User: The target is the FeoA subunit domain protein of a bacterial ferrous iron transporter. Its site is a patch of strands and adjoining loops, and the binder is an antibody Fv.

Target sequence: MSISLDRIPAGKIVRILRIEGGLRCRQCLADLGVLPGETIKIIRSAPFAGPILAEVNGTKFMLGRGMATKVIVEDID

Starting Fv: VH: QVQLQESGPGLVKPSETLSLTCTVSGFSVSDYSLHWVRQAPGKGLEWLGVIFSGGVTFYNTPFTSRLTISVDTSKNQFSLKLSSVTAADTAVYYCARSSKFPLDHWGQGTLVTVSS VL: EIVLTQSPDFQSVTPKEKVTITCRASQSVERFLHWYQQKPDQSPKLLIKNISQSVSGIPSRFSGSGSGTDFTLTINSLEAEDAATYYCQQRLSVPETFGQGTKLEIK

How do they meet?

Advisor: All structures and binding outcomes here are computational estimates, with no measurement behind them. HC and LC mark the binder's heavy and light chains, and numbering is sequential along each chain.

Target R15 lies among HC F52, LC V94 and LC E96, and hydrogen-bonds with the CDR-L3 backbone. CDR-H2 covers target L17, P36, G37 and E74, while CDR-L1 meets target G11, I13, I76 and D77. Each candidate is compared with the incumbent, the best design so far.

User: What does HC F52L do?

Advisor: It is predicted to impair binding. This CDR-H2 phenylalanine rests against target R15, L17 and E74. Leucine cannot be placed reliably, but a smaller, branched side chain plausibly covers that surface less well than a flat ring.

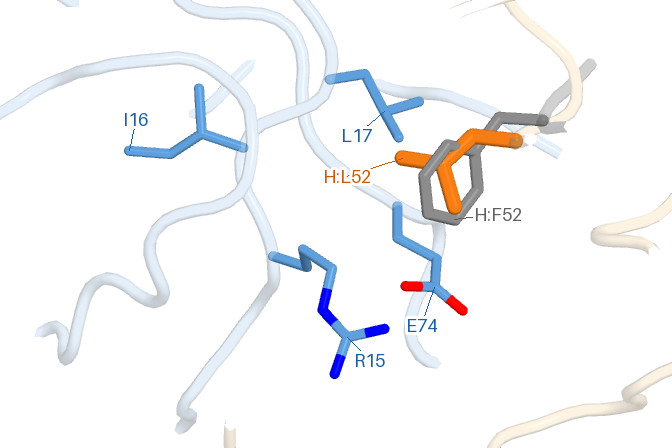
HC F52L, with the old side chain gray, the new one orange, and target R15, L17 and E74 blue. Each close-up shows one of several predicted models, with close polar atoms joined by dashes; the discussion ignores those that don't recur across predictions.

User: And LC R31K, in CDR-L1?

Advisor: That candidate scores below the incumbent. Arginine makes a salt bridge with target D77 and a hydrogen bond to the backbone of target G11. Lysine's position is uncertain. Since it keeps the charge, arginine's reach and multiple hydrogen-bond donors probably matter too.

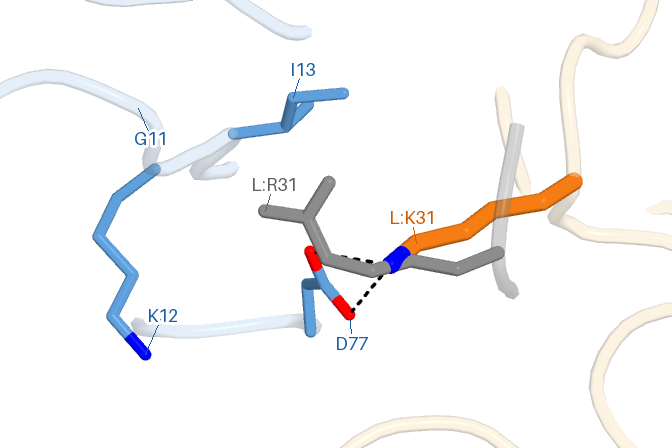
LC R31K beside target G11, K12, I13 and D77.

User: What about LC E96K?

Advisor: It is predicted to bind far more weakly. The CDR-L3 glutamate forms a salt bridge with target R15. There is no dependable model of the lysine, but reversing the charge would be expected to turn attraction into repulsion.

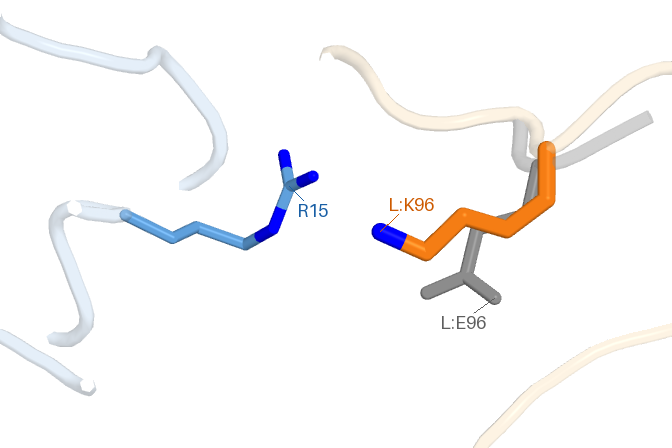
LC E96K with target R15.

User: How does HC V56M fare?

Advisor: It is inferior by the score. This CDR-H2 valine only grazes target L17, and methionine's placement is unresolved, so the contacts do not explain the drop.

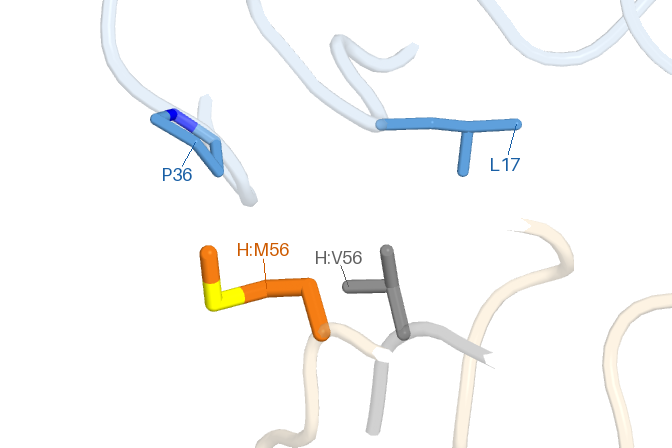
HC V56M near target L17 and P36.

User: Suppose HC V56I comes with LC R31S?

Advisor: The pair scores below the incumbent. Neither new side chain is located with confidence. Valine's contact with target L17 is marginal, whereas serine lacks the charge and length with which arginine spans target G11 and D77. That suggests a cost at LC 31, though either substitution could be responsible.

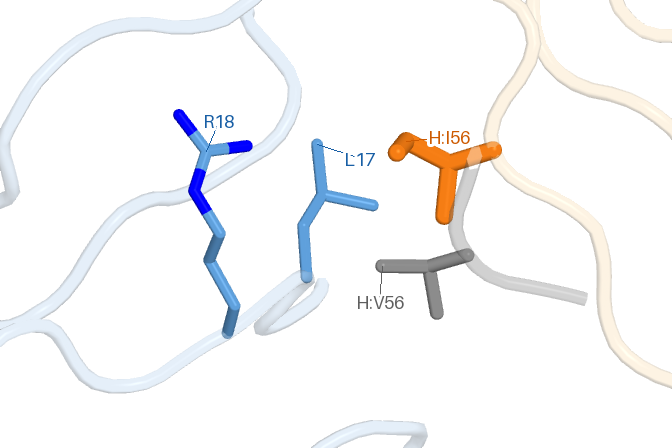
HC V56I near target L17 and R18.

User: What happens with HC F58L?

Advisor: Predicted binding weakens. The ring, also in CDR-H2, lies against target P36 and G37. Proline and glycine offer a shallow surface that suits an aromatic face, and leucine may match it less well, although its own contacts are unclear.

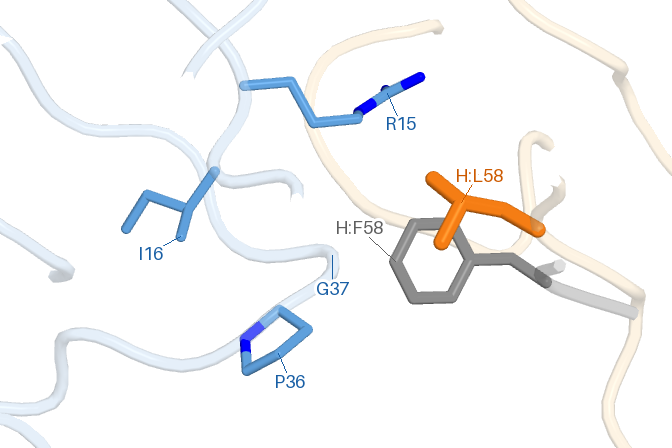
HC F58L with target R15, I16, P36 and G37.

User: And LC L92I, in CDR-L3?

Advisor: It scores about level with the incumbent, which stays. Isoleucine keeps leucine's packing against target T39, while the backbone hydrogen bond to target R15 drops out. Either hydrophobic shape seems acceptable here.

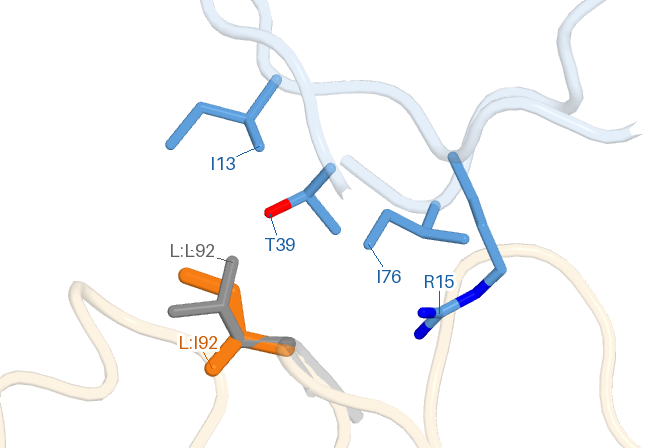
LC L92I among target I13, R15, T39 and I76.

User: What does LC E96D do?

Advisor: It is predicted to impair binding. Aspartate retains the charge that pairs glutamate with target R15, but is one carbon shorter. Its geometry is uncertain, so insufficient reach for the salt bridge is only a likely explanation.

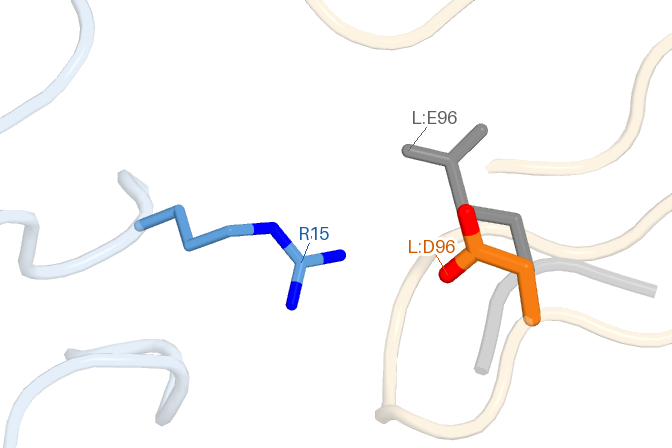
LC E96D beside target R15.

User: How about HC S53A together with LC R31P?

Advisor: This candidate is inferior by the score, so the starting design remains the incumbent. The CDR-H2 serine just brushes target S2 and L17, and neither replacement has a trustworthy placement. Proline cannot reproduce arginine's bonds to target G11 and D77 and may distort CDR-L1, but the two effects cannot be separated.

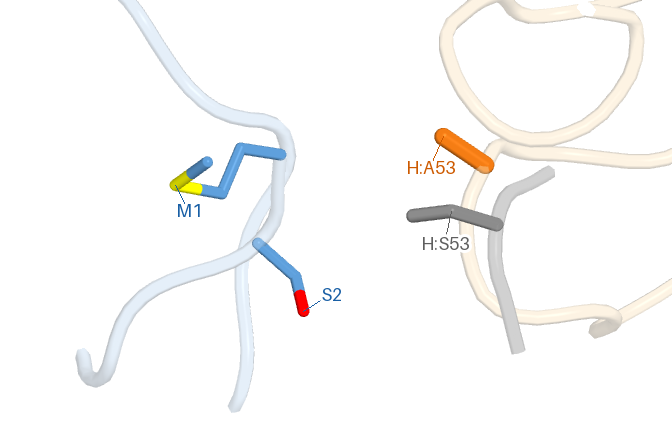
HC S53A near target M1 and S2.

User: What comes of LC V94L?

Advisor: It is predicted to improve binding and becomes the incumbent. Valine at this CDR-L3 position touches target R15, and leucine extends to target G37 as well, suggesting room for a larger side chain. Elsewhere, LC R91 gains packing against target I76, while HC F58 loses its contacts with target P36 and G37.

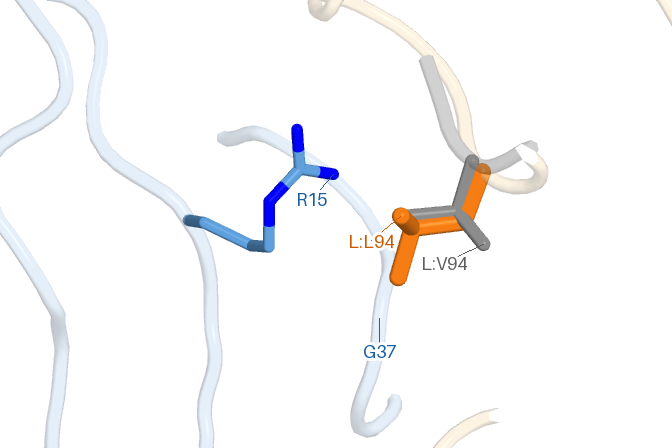
LC V94L with target R15 and G37.

User: On that background, what about HC F52Y plus LC S93K?

Advisor: The pair scores above the incumbent, and both substitutions carry forward. Tyrosine preserves the ring's packing against target R15, L17 and E74 and adds a hydrogen bond to that arginine. In CDR-L3, serine scarcely reaches target R15, whereas the longer lysine hydrogen-bonds to target N57. HC F58 also regains target P36 and G37, and LC R91 leaves target I76. Either new bond could help, so neither substitution earns the credit alone.

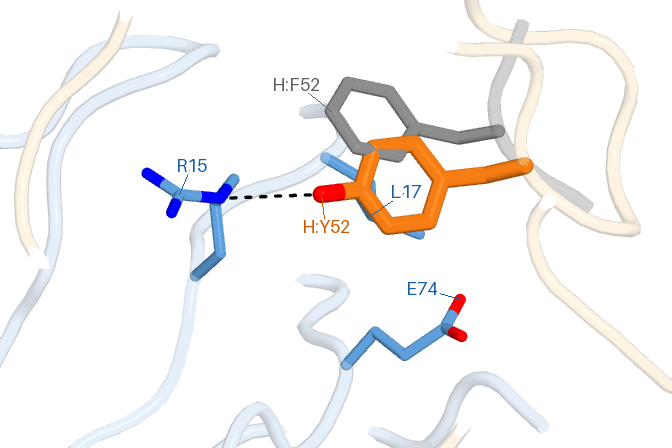
HC F52Y beside target R15, L17 and E74.

User: What is the effect of HC F58T?

Advisor: The candidate is predicted to bind much more weakly. In the incumbent, phenylalanine covers target L17, P36 and G37, while threonine holds no stable contact. A hydrogen bond regained between LC R31 and the target G11 backbone does not compensate. Together with the leucine result, this points to a need for a broad ring.

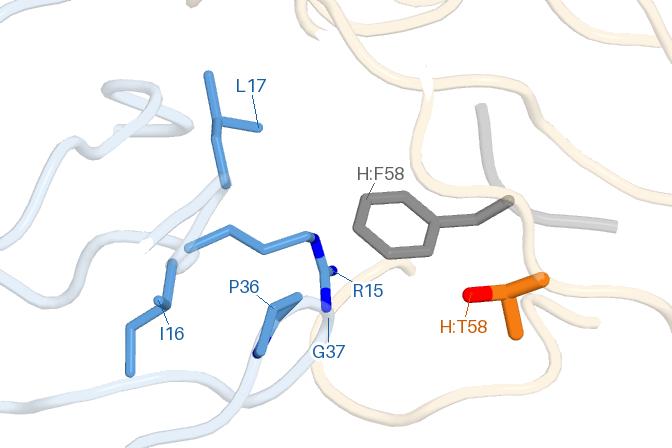
HC F58T with target L17, P36 and G37.

User: And LC L94Y?

Advisor: It is superior by the score and takes over as incumbent. Tyrosine gives up leucine's contact with target G37, but both lies against target R15 and hydrogen-bonds to it. An aromatic ring with a polar tip plausibly suits arginine's flat, charged end.

Other shifts may contribute. HC Y52 loses its hold on target R15, and LC R31 gains the bond to the target G11 backbone. HC K100, in CDR-H3, forms a salt bridge with target D75, though it also nears the like-charged target K12.

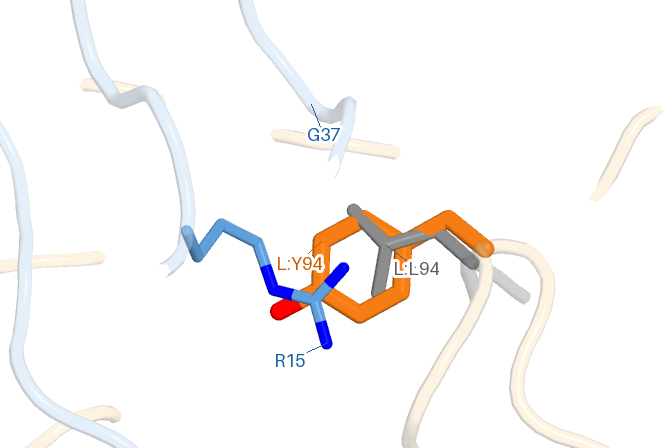
LC L94Y beside target R15 and G37.

User: How does LC Y94D compare?

Advisor: It scores far below the incumbent. Aspartate trades tyrosine's hydrogen bond for a salt bridge with target R15, packs against target R15 and G37, and bonds backbone to backbone with the latter. Among other shifts, LC K93 pairs with target E38, while LC R31 loses its bond to target G11 and LC R91 leaves target I76. The contacts do not readily explain so large a drop, but the missing ring may be worth more than the added charge.

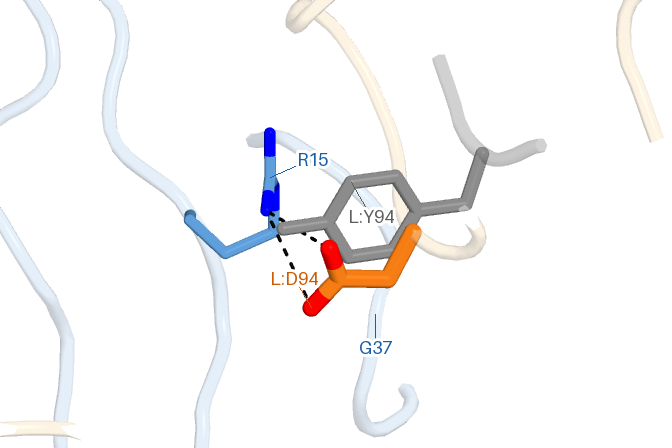
LC Y94D with target R15 and G37.

User: And LC Y94T?

Advisor: It is predicted to impair binding severely. Threonine hydrogen-bonds to target R15 and the target G37 backbone, but lacks tyrosine's packing against the arginine. HC Y52 re-engages target R15 and HC V56 meets target L17, while LC R91 loses target I76. Polar bonds from a small residue again seem a poor exchange for bulk.

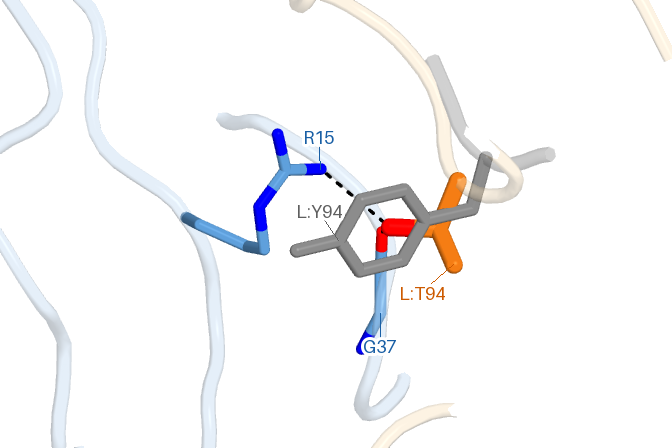
LC Y94T near target R15 and G37.

User: What does LC F32R do in CDR-L1?

Advisor: It is greatly inferior by the score. Phenylalanine nestles against target I13, I76 and D77. Arginine retains packing only with target I13, although it forms a salt bridge with target D77. HC F58 picks up target L17, but HC K100 loses target D75. This partly hydrophobic patch appears to prefer a ring to a charge.

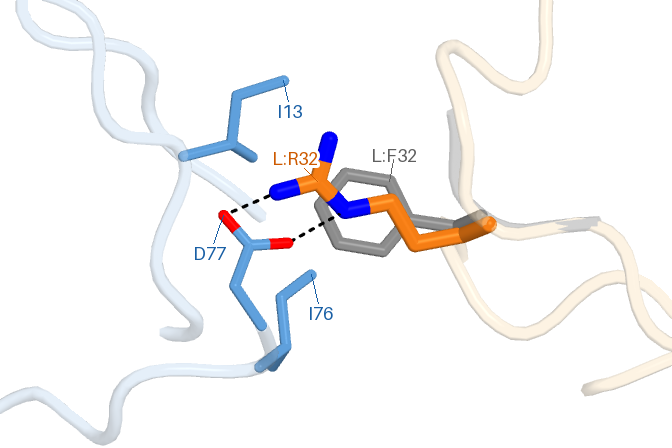
LC F32R among target I13, I76 and D77.

User: What about LC L92S?

Advisor: It is predicted to bind more weakly. Serine keeps the backbone hydrogen bond to target R15 but loses both the packing and the backbone bond with target T39. LC K93 gains a salt bridge to target E38, while LC R91 comes close to the similarly positive target R15. Given isoleucine's earlier neutral result, hydrophobic cover of target T39 is probably what counts.

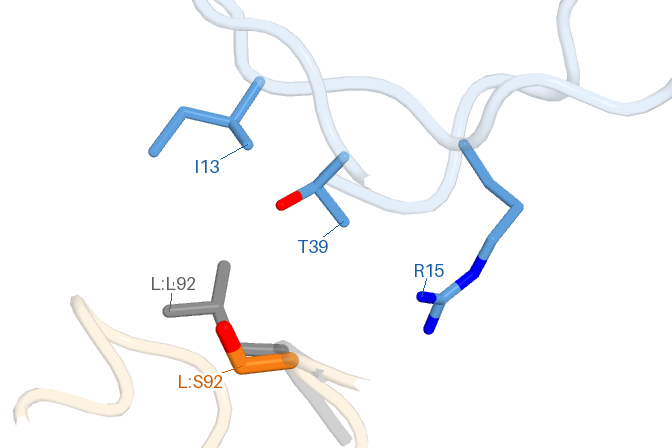
LC L92S with target I13, R15 and T39.

User: Which design stands best overall?

Advisor: The one carrying HC F52Y, LC S93K and LC V94Y relative to the start. It scores far above the starting design, and its interface is predicted with confidence.

Final Fv: VH: QVQLQESGPGLVKPSETLSLTCTVSGFSVSDYSLHWVRQAPGKGLEWLGVIYSGGVTFYNTPFTSRLTISVDTSKNQFSLKLSSVTAADTAVYYCARSSKFPLDHWGQGTLVTVSS VL: EIVLTQSPDFQSVTPKEKVTITCRASQSVERFLHWYQQKPDQSPKLLIKNISQSVSGIPSRFSGSGSGTDFTLTINSLEAEDAATYYCQQRLKYPETFGQGTKLEIK

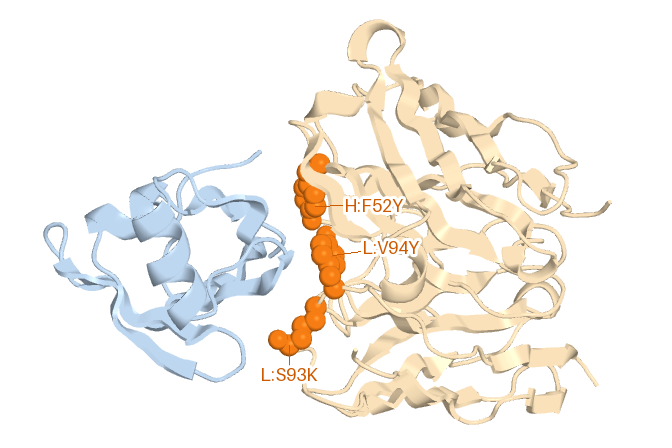
The final complex, with the target pale blue, the binder pale orange and side chains that differ from the start as orange spheres.

User: So what does this target want from a binder?

Advisor: The predictions favor surrounding target R15 with a large side chain at LC 94, tyrosine being the best tried, and a full-length glutamate at LC 96. They also favor aromatic rings at HC 52 against target L17 and E74, at HC 58 over target P36 and G37, and at LC 32 against target I13 and I76.

Arginine is preferred at LC 31, spanning target G11 and D77, and leucine or isoleucine at LC 92, covering target T39. Lysine at LC 93 and tyrosine at HC 52 are supported only as a pair.

The predictions argue against a positive or shortened side chain at LC 96, methionine at HC 56, and small polar residues at LC 92, LC 94 or HC 58. They strongly disfavor trading the rings at LC 32 and LC 94 for charged residues, even when a new salt bridge appears.